Target, mini-ribonuclease 3 from Eubacteriales: MDVKKMNTTALAYIGDAVYEVYVRKYVLEQNSVDVNKQNKLAVKFVRAEGQALAVKKMMESLPDHELSLVKRARNRKITSKPQHADPVTYKLATAFEALIGYLYLSEDRQRLEEVISQAMELIDKAEINQVRKKL

Starting binder, a nanobody: QVQLVESGGALVQPGGSLRLSCAASGFISSINTMRWYRQAPGKEREWVAGIVIGNGFTSYEDSVEGRFTISRDDARNTVYLQMNSLKPEDTAVYYCAAIVFGRDLGLEFYWGQGTQVTVSS

In silico complex, binder last:
């Protein structure tokens, strides 16, 4: 399988699932057994806004082959989108998932883990800022 | 499998500085990310700063950015939090955490016991 030539929709398809596993493990490690609290925490990482923020910030430092993939996935024409979804946010979120899927299928585990870790840092930072702005 | 020991917490006056240390031992080659958290009385534990070991990416919560610096010393397997311009609002127990990635899409957190920082005149 030549992962570099795969359709970005297919990459995002698997990347969504891979990222979800990491997010759920991350949430479990926060020592909460309350399912409602776990679900609320997980949503901030898996929602389109969080993924879009993470990839947007990372684009400044992605190596060329990853950046090319992200741009290709982001620029893909949307034939349908979720109701009430901002098109730019949805495209960026799909590009984030495509990057995750690409790294997973390429078996570049070290790079996948770096990207996941950096995304979690960026998303956690943004969530804290949102809470403080509402106060 | 990973043990973390924090040190350096103290009582300090507003405007002062402290450096916290987090020494890691055990299976440290698997550590992907080191983080500092803090917990003020009556509040939930909150993220403060992090460093991704593999590429050195650092990030900070907005209220400490510019005042706190996370860094590491690979030879000593130690991560530091340099805290400058301390404010009473920074009073908390500070916890070090390590994120370890495993096989099969796994990750785990390891936590230290905490070190008390008190900013008061």
């Amino acid at each position: 399988m030549d992962v570099k030539k795969m359709n970005t929709t297919a990459l995002a398809y698997i990347g969504d699932a891979v990222y979800e596993v990491y997010v759920r493990k991350y949430v479990l490690e926060q020592n909460s057994v309350d399912v409602n609290k776990q679900n609320k925490l997980a949503v901030k990482f898996v929602r389109a806004e969080g993924q879009a923020l993470a990839v947007k910030k990372m684009m400044e430092s992605l190596p060329d082959h990853e950046l090319s993939l992200v741009k290709r996935a982001r620029n893909r024409k949307i034939t349908s989108k979720p109701q009430h979804a901002d098109p730019v946010t949805y495209k960026l979120a799909t590009a984030f998932e495509a990057l995750i899927g690409y790294l997973y299928l390429s078996e570049d585990r070290q790079r996948l883990e770096e990207v996941i870790s950096q995304a979690m840092e960026l998303i956690d930072k943004a969530e804290i800022n949102q809470v403080r702005k509402k106060l | 499998q990973v043990q973390l020991v924090e040190s350096g917490g103290a009582l300090v006056q507003p405007g002062g500085s402290l450096r916290l240390s987090c020494a890691a031992s055990g299976f440290i080659s698997s550590i992907n990310t080191m983080r500092w958290y803090r917990q003020a009385p009556g509040k939930e534990r909150e993220w403060v700063a992090g460093i991704v070991i593999g590429n050195g990416f650092t990030s900070y919560e907005d209220s400490v950015e510019g005042r706190f610096t996370i860094s590491r010393d690979d030879a000593r397997n130690t991560v530091y939090l340099q805290m400058n311009s301390l404010k009473p609002e920074d009073t908390a127990v500070y916890y070090c955490a390590a994120i370890v990635f495993g096989r099969d899409l796994g990750l785990e957190f390891y936590w230290g016991q905490g070190t008390q920082v008190t900013v008061s005149s």

The site is a helical surface built mainly from target residues 21–37 and 104–132. The binder's CDR3 covers a greasy patch around target Tyr22 and Tyr26, CDR1 and CDR2 sit near target Ser117 and Glu121, and the framework meets target Lys125 and Arg132. Numbering is sequential along each chain and follows no antibody scheme.

All structures and outcomes here are computed, not measured. Each trial makes substitutions in the best binder so far, called the incumbent, and is compared with it.

## Trial 1: G50K/F57W

Q: How does the CDR2 pair G50K/F57W fare?

A: It scores far below the starting design. Binder Gly50 originally grazes target Glu121, while binder Phe57 rests on target Gln118, Glu121 and Leu122. The variant has no reliable predicted placement, so its contacts are unknown. Either larger side chain could crowd this helix.

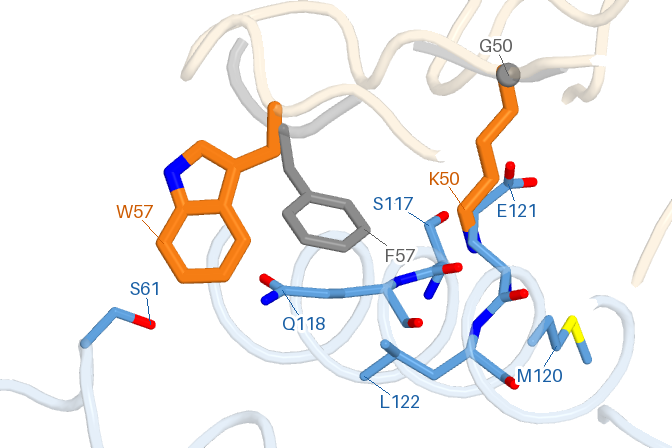
G50K/F57W is laid onto the earlier design's pose near target Gln118, Glu121 and Leu122, with old side chains gray, new ones orange and target residues blue. Here and below, any dashes link polar atoms that lie close in one sampled model; the text follows the consensus of the predictions, so the two can differ.

## Trial 2: F57N/F101H

Q: What follows from F57N/F101H?

A: The pair scores far below the incumbent. Binder Phe101 normally lies against target Tyr22, Glu113 and Ile116. Making both phenylalanines polar probably sacrifices hydrophobic packing in CDR2 and CDR3, but the new complex is too uncertain to confirm this.

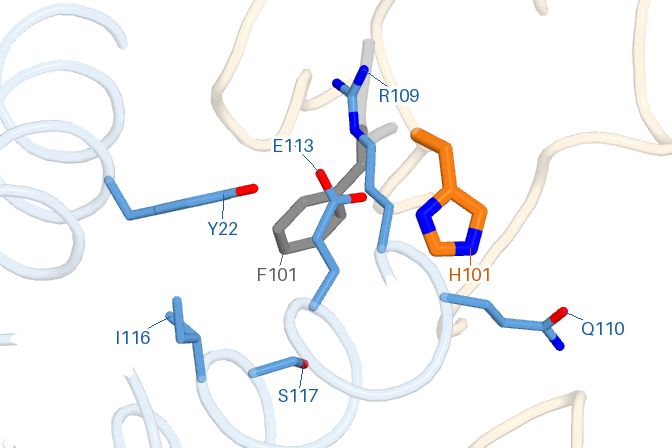
F101H is shown with target Tyr22, Glu113 and Ile116.

## Trial 3: V52N/L107P

Q: Where does V52N/L107P land?

A: This variant scores far below the incumbent and cannot be placed with confidence. Beforehand, binder Val52 touches target Ser117, and binder Leu107 nestles among target Lys25, Tyr26 and Met120. Proline may distort CDR3, or asparagine may suit the valine's spot poorly.

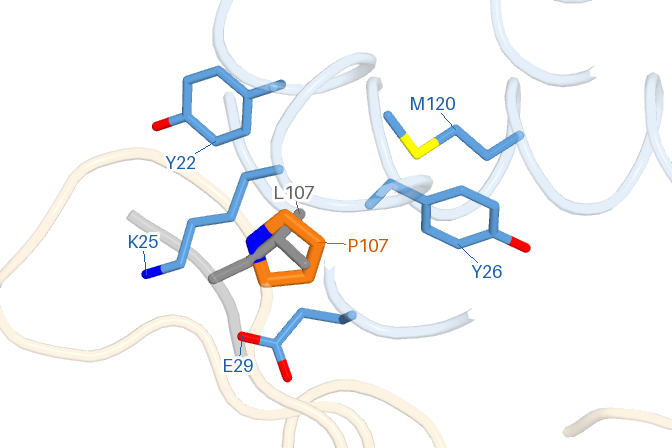
L107P appears beside target Lys25, Tyr26 and Met120.

## Trial 4: F57Y/F109N

Q: What does F57Y/F109N do?

A: It scores far below the incumbent, with no dependable pose. Binder position 57 gains only a hydroxyl, whereas position 109 loses a ring that leans on target Tyr26 and Glu29. That loss is the larger chemical change, but either substitution could be responsible.

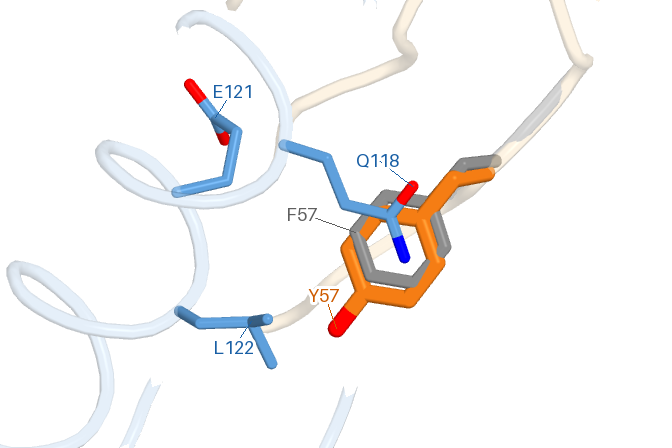
F57Y is drawn with target Gln118, Glu121 and Leu122.

## Trial 5: G54R

Q: How does G54R, in CDR2, compare?

A: G54R scores above the incumbent and is carried forward. Binder Gly54 hardly reaches target Glu114. Arginine forms a salt bridge with it, hydrogen-bonds to target Gln110 and packs against both. Binder Leu105 also gains a backbone hydrogen bond to target Lys25. A long, positive side chain seems to suit this previously underused acidic edge.

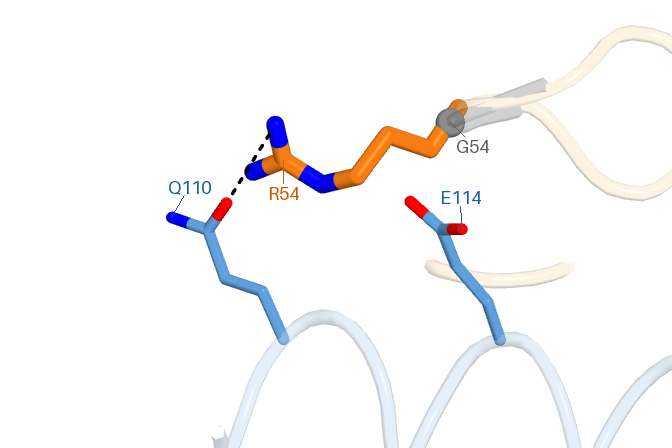
G54R is shown near target Gln110 and Glu114.

## Trial 6: F57L/L105V

Q: What happens with F57L/L105V?

A: The result scores far below the incumbent. There, binder Leu105 fills a hydrophobic pocket formed by target Val18, Val21, Tyr22 and Tyr104. Both replacements are nonpolar but smaller and may leave gaps, although no trustworthy structure is available to check.

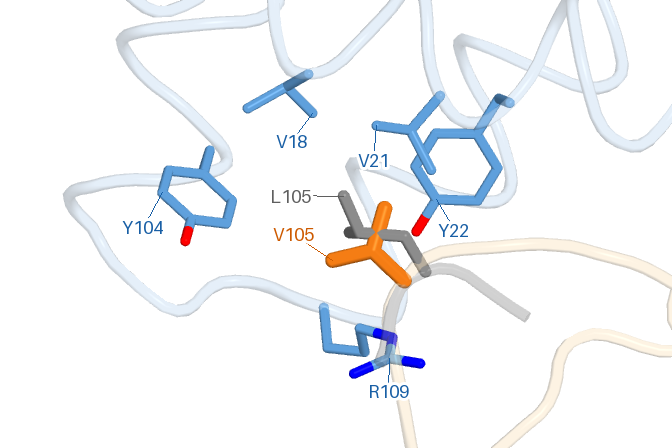
L105V appears among target Val18, Val21, Tyr22 and Tyr104.

## Trial 7: S59N

Q: What is the effect of S59N?

A: It scores below the incumbent. Binder Ser59 hydrogen-bonds to target Glu121, and asparagine bonds to that residue's backbone instead. Binder Arg35 and Trp47 gain contacts with the same glutamate, but binder Leu105 loses target Val18 and its backbone bond to target Lys25. A local change may thus unsettle a distant loop.

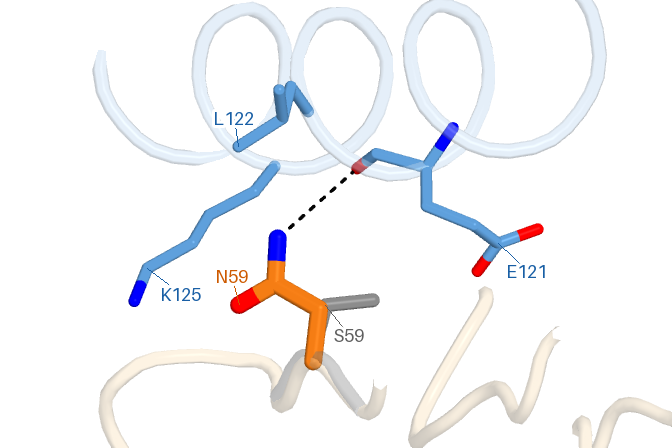
S59N is drawn beside target Glu121, Leu122 and Lys125.

## Trial 8: F57I/G102I

Q: How does F57I/G102I turn out?

A: Together these score far below the incumbent, and the binding mode becomes uncertain. Binder Gly102 only brushes target Glu113, yet may give CDR3 a bend that isoleucine resists. Losing the flat ring of binder Phe57 is another plausible cause.

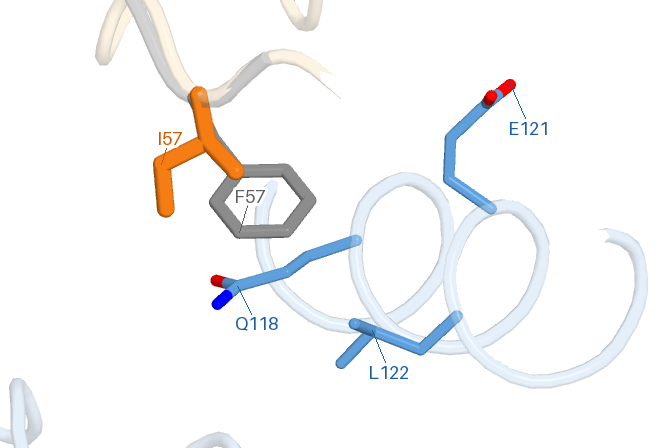
F57I is shown against target Gln118, Glu121 and Leu122.

## Trial 9: R54T/L107K

Q: What comes of R54T/L107K?

A: The variant scores far below the incumbent and lacks a credible pose. Threonine cannot reproduce binder Arg54's salt bridge to target Glu114. Lysine at binder position 107 would put a charge beside target Lys25 and nonpolar Met120. Both effects could contribute.

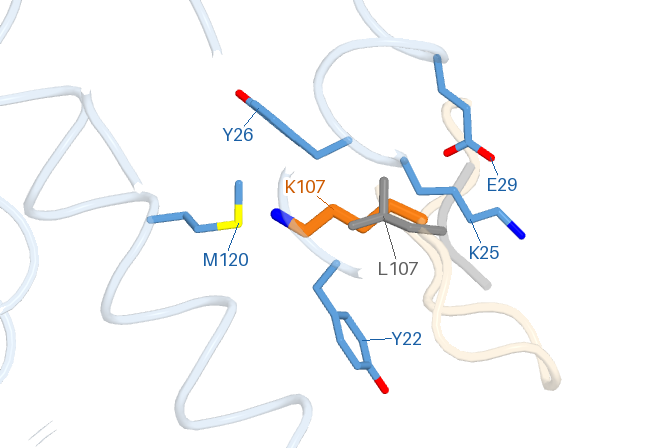
L107K appears with target Lys25, Tyr26 and Met120.

## Trial 10: R54G/L105F

Q: Where does R54G/L105F stand?

A: It scores below the incumbent. Binder Phe105 touches the same pocket residues as leucine but lacks the backbone bond to target Lys25, while binder Gly102 gains one to target Arg109. Restoring binder Gly54 gives up the bonds to target Gln110 and Glu114. That reversal could alone explain the drop, so phenylalanine's effect is unresolved.

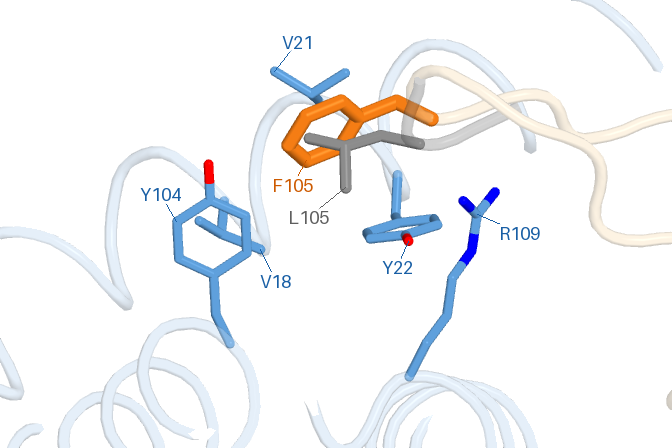
L105F is drawn among target Val18, Val21, Tyr22 and Tyr104.

## Trial 11: F109R

Q: How does F109R, in CDR3, fare?

A: Arginine here scores below the incumbent's phenylalanine. It keeps contact with target Gln30 and the backbone bond to target Glu29, but trades packing against target Tyr26 and Glu29 for a hydrogen bond to that tyrosine. Binder Arg35 also stops packing on the tyrosine, and binder Leu105 loses target Val18 and Val21. New contacts from CDR1 and CDR2 apparently do not compensate.

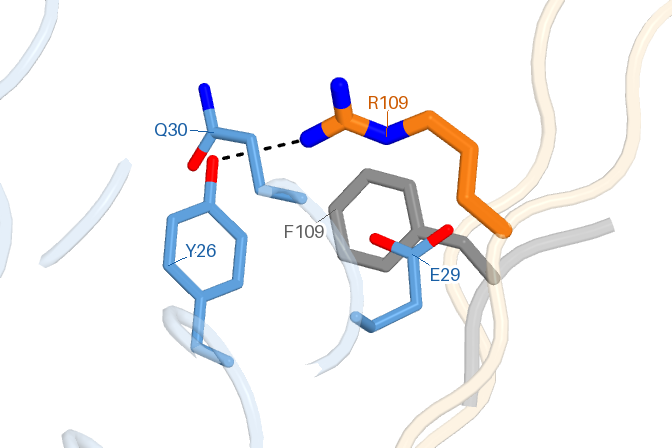
F109R is shown with target Tyr26, Glu29 and Gln30.

## Trial 12: L105Y

Q: What does L105Y bring?

A: The design scores below the incumbent. Binder Tyr105 retains target Tyr22 and Tyr104 and reaches target Arg109 and Leu112, but loses target Val18, Val21 and the backbone bond to Lys25. The longer, hydroxyl-tipped ring seems to turn away from the pocket's valines.

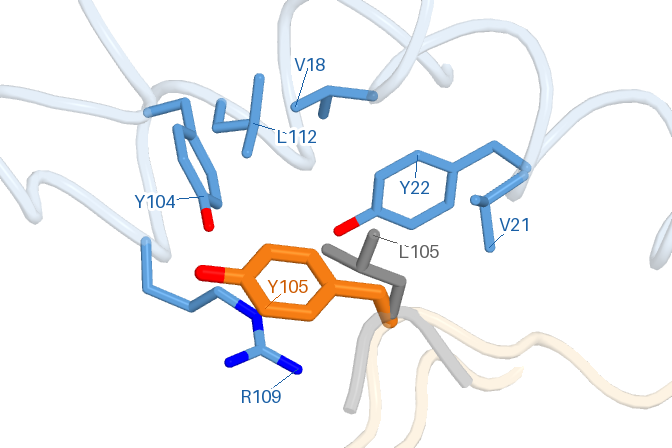
L105Y appears with target Val18, Val21, Tyr22, Tyr104, Arg109 and Leu112.

## Trial 13: N32H/F101Y

Q: What results from N32H/F101Y?

A: This pair scores far below the incumbent, leaving no reliable model of the complex. Binder Asn32 only skims target Glu113, Glu114 and Ser117. Histidine might crowd them, or the hydroxyl of binder Tyr101 might be buried near target Ile116 without a partner.

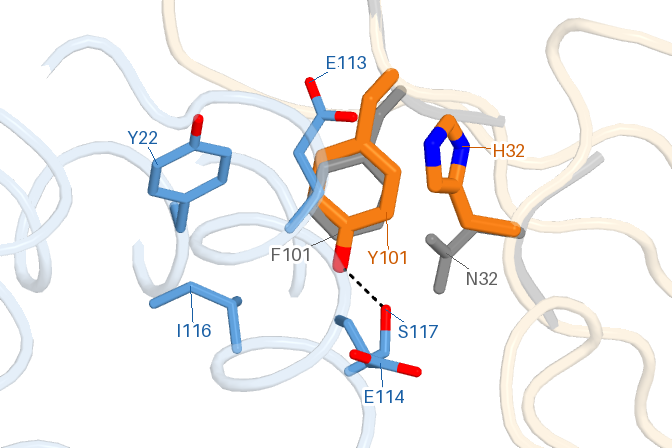
N32H/F101Y is drawn with target Tyr22, Glu113, Glu114, Ile116 and Ser117.

## Trial 14: N32I/I99L

Q: How does N32I/I99L compare?

A: It scores far below the incumbent, and its placement is uncertain. Binder Asn32 touches the target lightly, and binder Ile99 scarcely meets target Tyr26. These sparse contacts do not explain so large a drop.

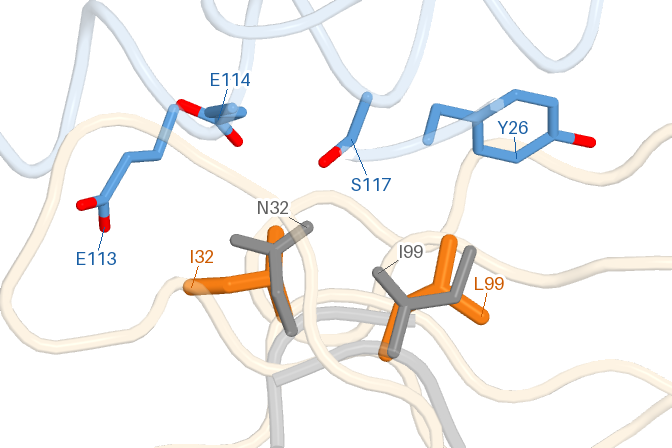
N32I/I99L is shown near target Tyr26, Glu113, Glu114 and Ser117.

## Trial 15: L105I

Q: What happens with L105I?

A: The isoleucine variant scores below the incumbent. It keeps target Val21, Tyr22 and Tyr104 but loses target Val18 and the backbone bond to Lys25. Binder Arg103 and Asp104 gain backbone bonds to target Arg109. Since leucine and isoleucine are isomers, shape probably matters here, with leucine's branch farther from the backbone fitting better.

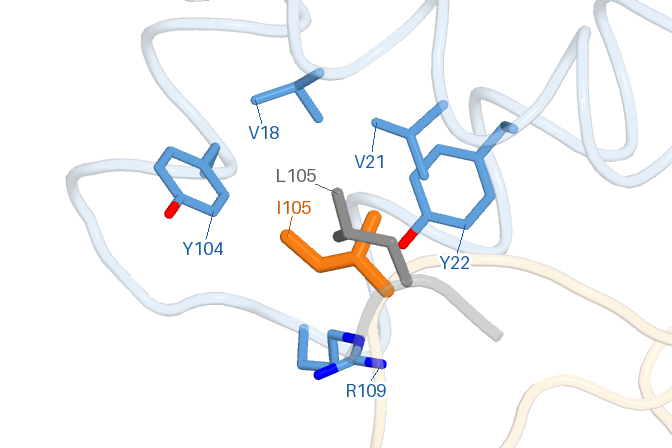
L105I appears among target Val18, Val21, Tyr22 and Tyr104.

## Trial 16: S59Y/E108K

Q: Where does S59Y/E108K land?

A: The pair scores above the incumbent and replaces it. Binder Tyr59 exchanges serine's hydrogen bond to target Glu121 for one to target Gln118, and takes over packing on target Glu121 and Leu122 from binder Phe57. Binder Lys108 lies against target Glu29, which glutamate hardly touched, possibly easing charge repulsion. Binder Arg35 and Trp47 also gain contacts. Neither substitution can be credited separately.

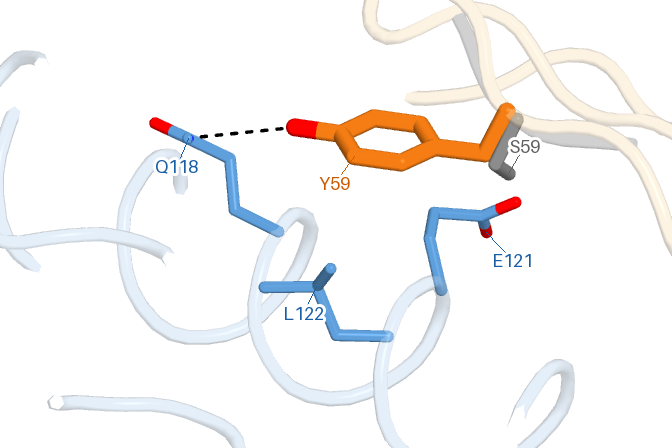
S59Y is drawn beside target Gln118, Glu121 and Leu122.

## Trial 17: T33W/Y59S

Q: What follows from T33W/Y59S?

A: It scores above the incumbent, and both substitutions are kept. Binder Thr33 offered a hydrogen bond to target Ser117. Tryptophan spreads across target Tyr26, Ser117, Met120 and Glu121 and hydrogen-bonds to the last. Restored binder Ser59 touches target Glu121 without bonding to Gln118, and binder Phe57 regains target Glu121 and Leu122, though some contacts lapse elsewhere. The broad indole plausibly helps by spanning neighboring helices, but its effect is not isolated from the reversion.

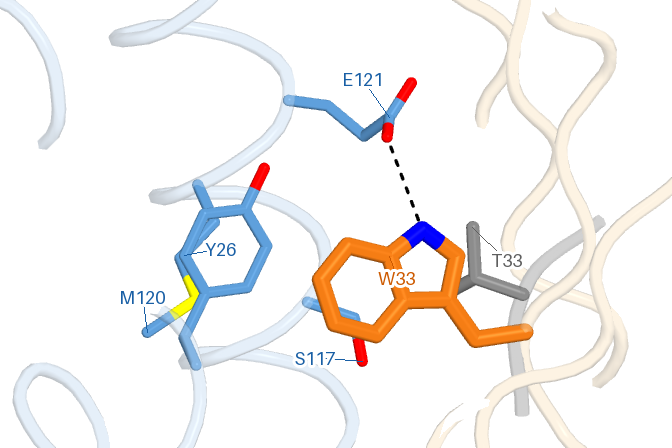
T33W is shown with target Tyr26, Ser117, Met120 and Glu121.

## The resulting design

The best design carries T33W/G54R/E108K and scores far above the start: QVQLVESGGALVQPGGSLRLSCAASGFISSINWMRWYRQAPGKEREWVAGIVIRNGFTSYEDSVEGRFTISRDDARNTVYLQMNSLKPEDTAVYYCAAIVFGRDLGLKFYWGQGTQVTVSS

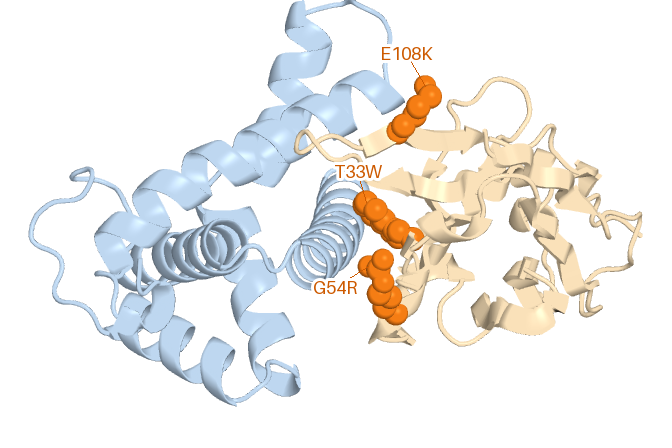
The whole final complex shows the target in pale blue, the binder in pale orange and the T33W/G54R/E108K side chains as orange spheres.

## What this target wants

The predictions favor a hydrophobic CDR3, with binder Phe101, Leu105, Leu107 and Phe109 covering the patch around target Tyr22 and Tyr26. Single substitutions give the clearest guidance: leucine is preferred over isoleucine or tyrosine at position 105, and phenylalanine over arginine at 109.

Around target Glu121, the confidently modelled final interface combines aromatic packing from binder Trp33 and Phe57 with polar bonds from binder Trp33, Arg35 and Trp47. Binder position 59 accepts serine or, alongside Lys108, tyrosine, while asparagine is disfavored.

At the edges, the models favor complementary charge. Binder Glu46, Glu61, Asp62 and Glu65 pair with target Lys125 or Arg132, though no trial tests them. Binder Arg54 helps on its own near target Glu114, even if the final model shows packing there without the salt bridge. The contribution of binder Lys108 remains uncertain.

The predictions argue against replacing binder Phe57, Phe101 or Leu107. Every variant that does so scores far below its incumbent, as does each that alters binder Asn32. All of these carry a second substitution, so the warning is strongest for Phe57, where the pattern holds across many different pairings.